Interface mutations in a minibinder designed against a DUF35 domain-containing protein

A phenylalanine, set among aliphatic and polar side chains on a stretch of β-strands, marked the site studied on the target, a bacterial DUF35 domain-containing protein. The binder was a 74-residue miniprotein. All structures and binding effects described here were computed, and none was measured.

Target sequence: MIPHRLQLDYNLAPGWLQPWVEALEAGSALARTCAACGKVSFVPLRTCTCGCAEGTWTPLPGTATLERRTEGADGSFALVTFDGADTSTVVRLESFPEEMNRGTIAAAKDGLPALVLRPLTQENTP

Starting binder sequence: GKLSYNEMVKKLMDILEYLQKEGKVKISGRLILVLKIALAEGKDAIIPIKKDKDYYYKIKFRKGKVELFKVKNN

Predicted starting complex, target first:
């Protein structure tokens, strides 16, 4: 039971998701575009909601808009939509002021693959 | 009816927030990552219940549905 949590950190077996995991480690947003309907999913879906399993990897700008925040055991989390994506996802927030609703993807400091967002400001924009 | 993908993600967050408020689960970055992988791959997700070794939660992701089950360990 307790070791299950530790194994979750190392049981990531990405397979077809390998490009996405590598992008997360590099702090970039890599989405999946469906070959049939053109829907852009981030997190990437193996099979599009339309039923097609064929697609291409599409880099996104890495900026996102927060819809909802929640507090967890080890930090703040938010439901967000990345610019260029048709889907929403949940991210970990780092250093977000209470009123901030825009962020940019960043690599996790612990080196493990994680979906992390930092606040979008003039100083943080490339 | 049938939920869109985005509605399924919102429902998943609703479930996790509810379970955390009830003291059953702690939301963590590791839990969220495991759930995102399960959702991306179309697999069931297993969530241990805080201070309960007899049961666990299983979340099933189906087209248009997010379903929560409490399952007995053996």
């Amino acid at each position: 039971m307790i070791p299950h949590r530790l194994q979750l950190d190392y049981n990531l077996a990405p397979g077809w998701l390998q490009p996405w995991v590598e992008a997360l480690e590099a702090g970039s947003a890599l989405a999946r575009t469906c070959a049939a309907c053109g829907k852009v999913s981030f997190v990437p879906l193996r099979t599009c909601t339309c039923g097609c399993a064929e697609g291409t990897w599409t880099p996104l700008p890495g900026t996102a808009t927060l819809e909802r925040r929640t507090e967890g055991a080890d930090g703040s989390f938010a439901l967000v939509t990345f610019d260029g994506a048709d889907t929403s996802t949940v991210v970990r927030l780092e250093s977000f002021p209470e009123e901030m609703n825009r962020g940019t993807i960043a690599a996790a400091k612990d080196g493990l693959p994680a979906l992390v967002l930092r606040p979008l400001t003039q100083e943080n924009t490339p | 009816g049938k939920l869109s993908y985005n509605e399924m993600v919102k429902k998943l967050m609703d479930i996790l927030e509810y379970l955390q408020k009830e003291g059953k689960v702690k939301i963590s970055g590791r839990l969220i990552l495991v759930l995102k992988i399960a959702l991306a791959e179309g697999k069931d997700a297993i969530i241990p219940i805080k201070k309960d070794k007899d049961y666990y939660y299983k979340i099933k992701f189906r087209k248009g549905k997010v379903e929560l089950f409490k399952v007995k360990n053996n």

In the starting model, the binder's first helix ran across target Arg68, Thr70, Leu79 and Val90 and reached the loop from Asp86 to Ser88. Its second helix met target Phe77, Val90, Val43 and Leu12. Each trial introduced a mutation into the working design, meaning the best design up to that point, and was judged against it.

Trial 1. Next to the working design, the Ile37Asn variant was predicted to bind about equally well. Ile37, in the binder's second helix, had rested against target Leu12, whereas the polar asparagine found no lasting partner. The binder shifted, and its Ala40 lost a backbone hydrogen bond to target Arg46. Neither contact appeared essential in this background, and the mutation was not kept.

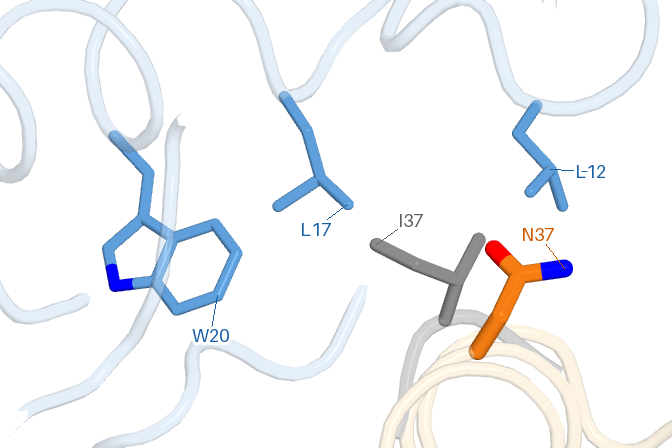
Ile37Asn, with the old side chain in gray, the new one in orange, and target Leu12, Leu17 and Trp20 in blue. These views use one predicted model apiece and draw its polar contacts as dashes; only those that persist from model to model count as bonds in the text.

Trial 2. With Met13Trp in place, the modelled binder plausibly bound much as before. Methionine, in the first helix, had touched target Thr70 and Val90; the indole also reached Arg68, Arg69, Phe77, Ala78 and Leu79. The binder moved, bringing its Leu16 and Gln20 onto target Phe77, but its Glu17 lost a salt bridge to target Arg68 and a hydrogen bond to Thr70. The cost of accommodating so large a ring may have cancelled the added packing. Methionine was retained.

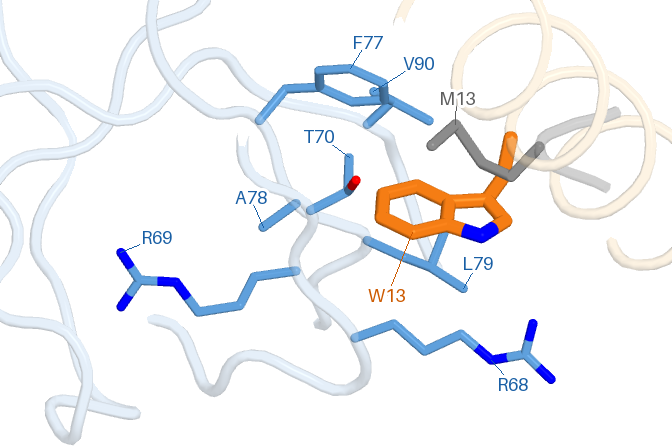
Met13Trp beside target Arg68, Thr70, Phe77, Leu79 and Val90.

Trial 3. Our calculations indicated that Val34Ile was roughly neutral toward complex formation. Valine at this second-helix position had no persistent contact, while isoleucine, one carbon larger, reached target Leu8 as the binder shifted. This small hydrophobic addition apparently counted for little and was not carried forward.

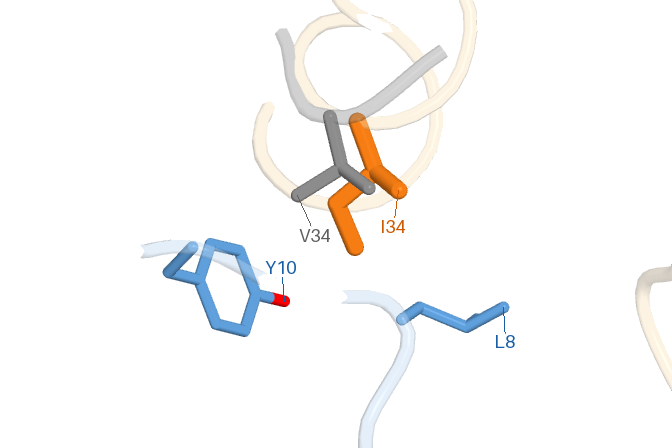
Val34Ile with target Leu8 and Tyr10.

Trial 4. With Ile32Lys in place, predicted binding fell sharply. Ile32, in the second helix, had been seated against target Phe77 and Val90, and the lysine variant could not be placed reliably on the target. A charged amine is costly to remove from water, and these nonpolar side chains probably offered nothing in return. Isoleucine was retained.

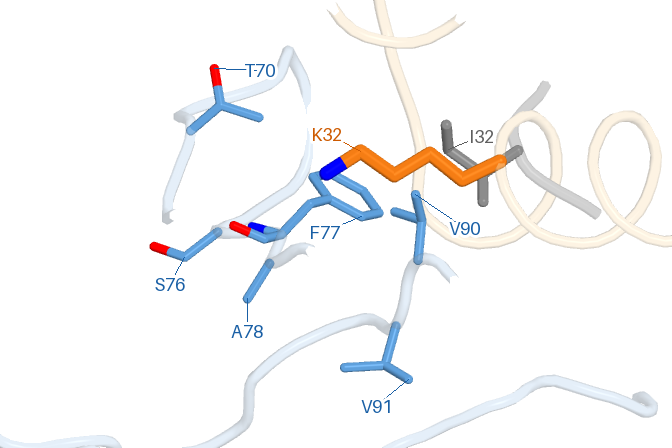
Ile32Lys superimposed on the earlier design's pose, with target Thr70, Phe77, Val90 and Val91.

Trial 5. Compared with the working design, the Arg30Ile variant was predicted to bind less well. Arg30, in the second helix, had only grazed target Arg5 and Leu112, yet its replacement left the binding arrangement uncertain. Such marginal contacts did not explain the loss. The mutation was discarded.

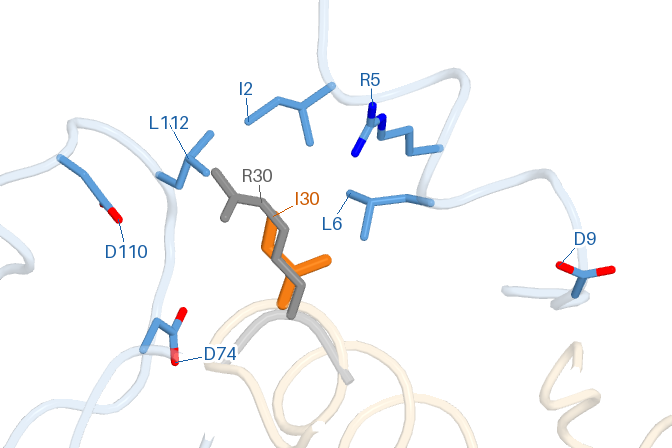
Arg30Ile among target Arg5, Asp9, Asp74, Asp110 and Leu112.

Trial 6. Carrying Ile46Asn, the binder was expected to hold the target about as well as before. Neither residue made a stable target contact from this position in the binder's first strand, which was consistent with the outcome. The binder did shift, separating its Tyr5 from target Thr49, at no evident cost. The working design stayed unchanged.

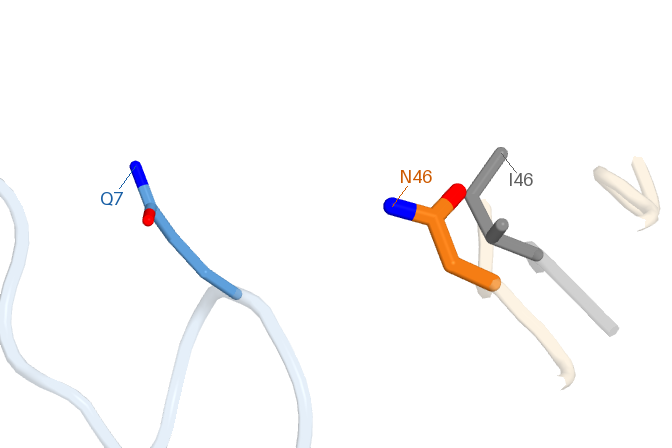
Ile46Asn with target Gln7.

Trial 7. The calculations indicated that Glu41Lys neither favored nor disfavored the complex appreciably. Glu41, in the second helix, had formed a hydrogen bond with target Trp16 and a salt bridge with Arg46. In a shifted arrangement, lysine instead donated a hydrogen bond to the backbone of target Pro14, and binder Tyr5 again left target Thr49. Tolerance of a charge reversal suggested that the original polar contacts were either modest or replaceable. The mutation was not adopted.

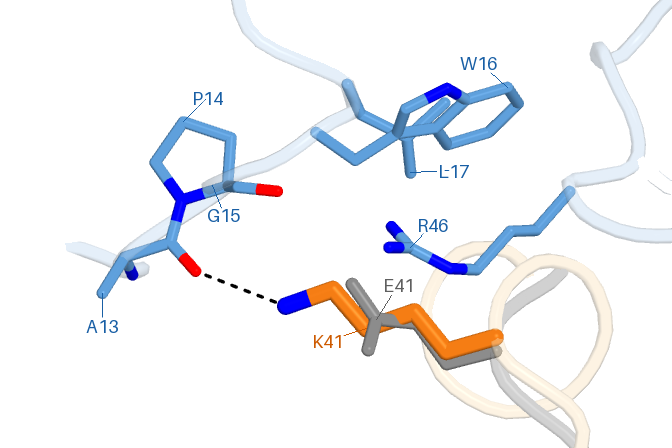
Glu41Lys near target Pro14, Trp16 and Arg46.

Trial 8. With Asn6Gln in place, computed binding fell. Asn6, early in the first helix, had hydrogen-bonded to the backbone of target Asp86 and Ser88 while lying against Thr87. The glutamine variant gave no dependable model of the complex. Both residues carry an amide, so reach was the likely problem: backbone partners cannot readily move to suit an extra methylene group. Asparagine was kept.

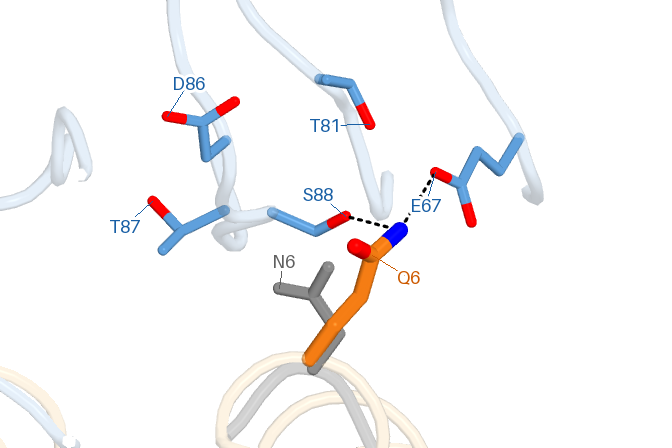
Asn6Gln beside target Asp86, Thr87 and Ser88.

Trial 9. Relative to the working design, the Asp14Pro variant was predicted to bind more weakly. Asp14 had formed a salt bridge with target Arg68, and the variant had no well-defined position on the target. Proline removes the charge and also lacks the backbone NH needed within a helix, so the lost ion pair, distortion of the first helix, or both could have been responsible. The mutation was dropped.

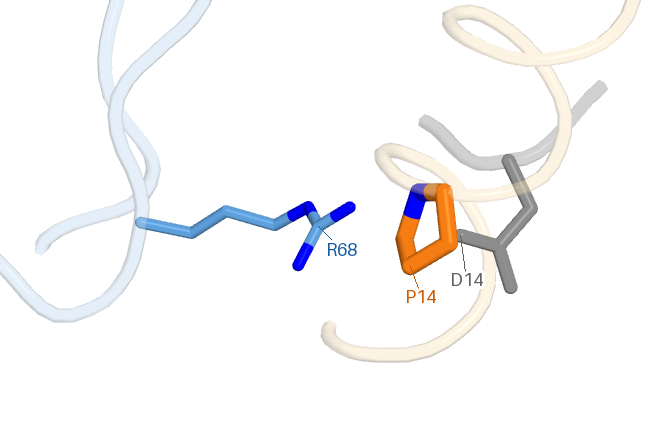
Asp14Pro with target Arg68.

Trial 10. With Arg62Lys, the modelled binder plausibly bound the same. This position in the binder's second strand had no sustained contact with the target before or after, and the exchange preserved the positive charge. Arginine remained in the working design.

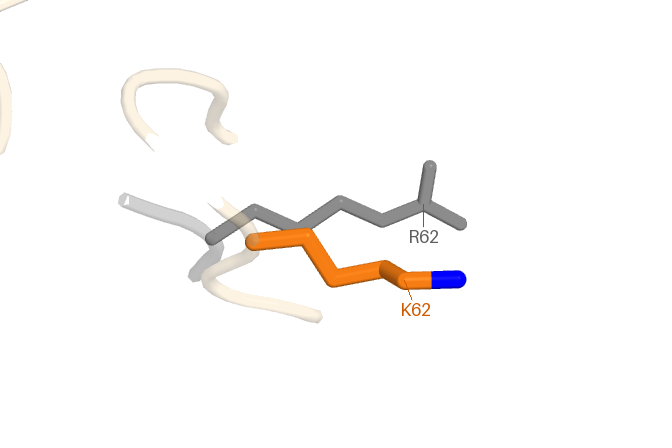
Arg62Lys, with no target residue near enough to be drawn.

Trial 11. Our calculations indicated that Met13Ile disfavored complex formation. Methionine had lain against target Thr70 and Val90, whereas the isoleucine variant could not be positioned with confidence. Hydrophobicity alone was evidently insufficient here. Because the larger tryptophan had been tolerated, the shorter, β-branched isoleucine may have lacked the reach or shape to meet the target's strands. It was not kept.

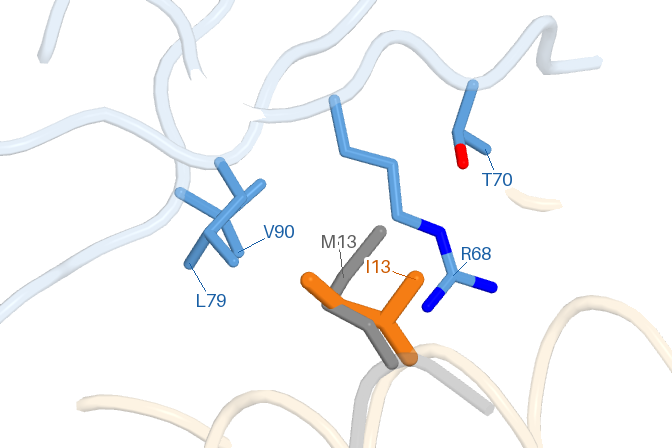
Met13Ile with target Arg68, Thr70, Leu79 and Val90.

Trial 12. With Met13Phe in place, predicted binding rose markedly. The phenyl ring gave up methionine's contact with target Val90, kept Thr70, and spread over Arg68, Arg69, Phe77, Ala78 and Leu79. As the binder resettled, its Leu16 and Gln20 met target Phe77, and the backbone of its Ile27 hydrogen-bonded to target Arg92. Binder Gln20, Lys26 and Ile32 lost contacts with target Glu71, Ala73 and Phe77, respectively. Phenylalanine covered much the same surface as tryptophan without costing binder Glu17 its polar contacts, which suggested that the smaller ring fitted more easily. This variant became the working design.

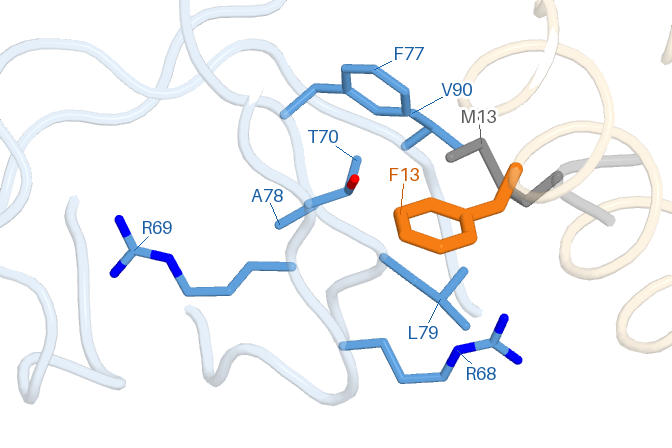
Met13Phe among target Arg68, Arg69, Thr70, Phe77, Ala78, Leu79 and Val90.

Trial 13. Next to the working design, which now carried Phe13, the Lys26Tyr variant was predicted to bind about equally well. Lys26, in a binder loop, had come to lie against target Asp74; tyrosine kept that contact and added Arg92. Extra packing against charged, probably solvent-exposed side chains seemed to offer little, and the mutation was not adopted.

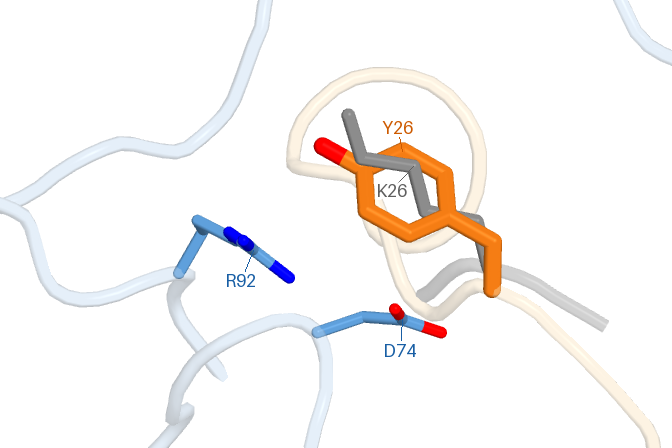
Lys26Tyr with target Asp74 and Arg92.

Trial 14. With Asp14Glu, the binder was expected to show much the same affinity. The longer acid preserved the salt bridge from the first helix to target Arg68, while binder Lys10 came close to that similarly charged arginine. Unlike proline, glutamate retains the charge and suits a helix, which could explain why it was tolerated. Aspartate stayed in place.

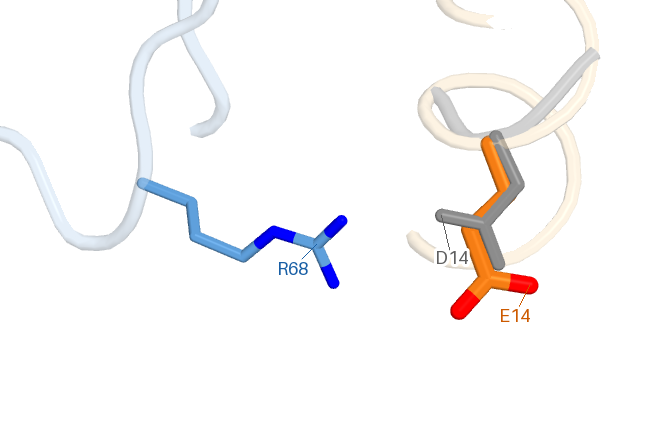
Asp14Glu beside target Arg68.

Trial 15. The calculations indicated that Glu17Trp was essentially neutral toward complex formation. Glu17, in the first helix, had both touched and hydrogen-bonded to target Thr70, and tryptophan kept only the packing. Elsewhere, binder Arg30 met target Tyr10 and binder Val34 met target Asp9. The hydrogen bond was apparently dispensable or offset by these gains. The mutation was not carried forward.

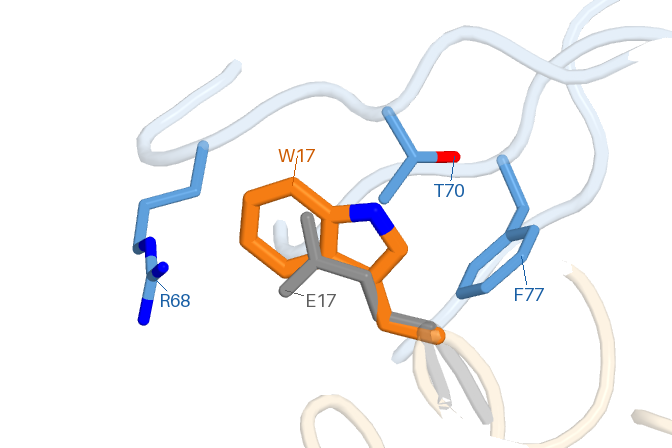
Glu17Trp with target Arg68, Thr70 and Phe77.

Trial 16. With Leu33Glu in place, modelled binding fell steeply. From the second helix, Leu33 had occupied a hydrophobic patch formed by target Trp20, Leu24, Pro113, Ala114 and Leu115. Glutamate left this patch and merely brushed target Tyr10, probably because burying a carboxylate there was unfavorable. The binder shifted, pulling its Phe13 and Leu16 off target Phe77. New contacts, including a salt bridge from binder Lys10 to target Glu67, did not compensate, and leucine was retained.

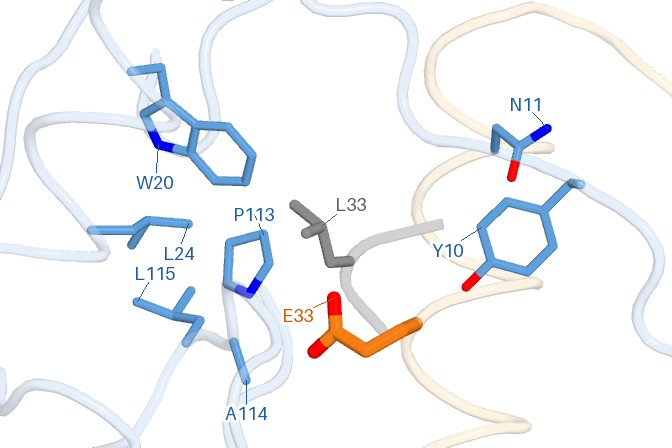
Leu33Glu with target Tyr10, Trp20, Leu24, Pro113, Ala114 and Leu115.

Trial 17. Against the working design, the Ile32Val variant was predicted to bind less well. Ile32 by now lay against target Val90, Val91, Arg92 and Leu115, but valine held none of these steadily. The backbone hydrogen bond between binder Gly29 and target Leu115 also disappeared, and binder Gln20 replaced Glu17 as a hydrogen-bond partner of target Thr70. Together with the lysine result, this suggested that position 32 needed sufficient length as well as nonpolar character. The mutation was discarded.

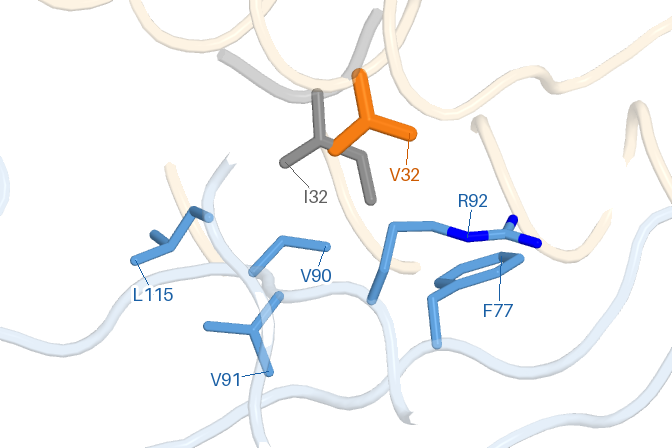
Ile32Val beside target Phe77, Val90, Val91, Arg92 and Leu115.

Trial 18. With Lys36Asn in place, the binder was expected to bind the target far better. Lys36, in the second helix, had contacted target Val43, Thr89 and Leu115 and hydrogen-bonded to Thr89. Asparagine kept that bond and the packing against Val43 and Leu115, and added a hydrogen bond to the backbone of target Val90. Binder Val9, Leu12 and Ile32 gained contacts with target Leu79, Val90 and Phe77, respectively, although binder Gly29 and Ile32 lost their links to target Leu115, and binder Leu33 left target Leu24. A short, neutral amide probably suited this partly nonpolar spot better than a long, charged side chain. The mutation was kept.

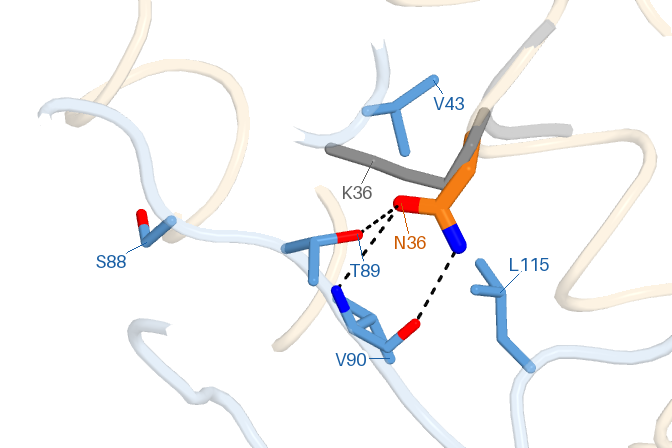
Lys36Asn with target Val43, Ser88, Thr89, Val90 and Leu115.

The best design overall combined Met13Phe and Lys36Asn. It was predicted to bind far better than the starting design, and its interface was modelled with confidence.

Final binder sequence: GKLSYNEMVKKLFDILEYLQKEGKVKISGRLILVLNIALAEGKDAIIPIKKDKDYYYKIKFRKGKVELFKVKNN

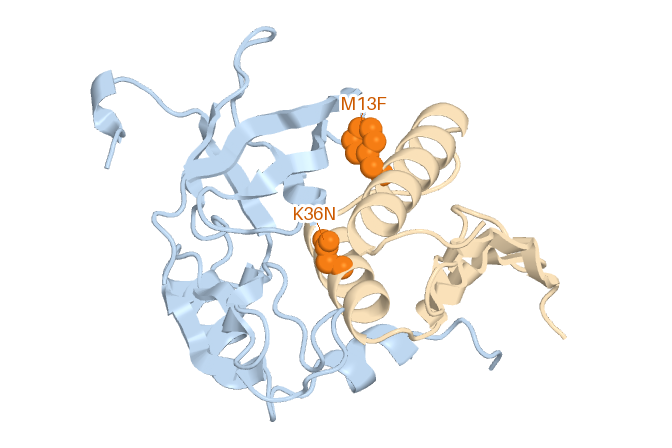
The whole final complex, with the target in pale blue, the binder in pale orange, and the side chains changed by Met13Phe and Lys36Asn as orange spheres.

Taken together, the predictions favored a binder with a closely fitted hydrophobic center. At binder position 13 they preferred phenylalanine, lying across the target strands that bear Thr70 and Phe77; tryptophan brought no gain over methionine, and isoleucine did worse. They favored isoleucine at position 32, against target Phe77 and Val90, and a nonpolar leucine at position 33, against target Trp20 and Leu115. Around this center they favored short amides able to bond to the target's backbone, with binder Asn6 at target Asp86 and Ser88, and binder Asn36 at target Val90. Either acid served at position 14, opposite target Arg68.

The changes to avoid, according to the predictions, were a charge at binder position 32 or 33, a shorter side chain at 32, a longer amide at 6, a return to lysine at 36, proline at 14 and, for unclear reasons, isoleucine in place of Arg30. The mutations tried at positions 17, 26, 34, 37, 41, 46 and 62 made little difference. Added contacts alone did not ensure better predicted binding, which appeared to depend on matching side-chain size and polarity to the center of the site.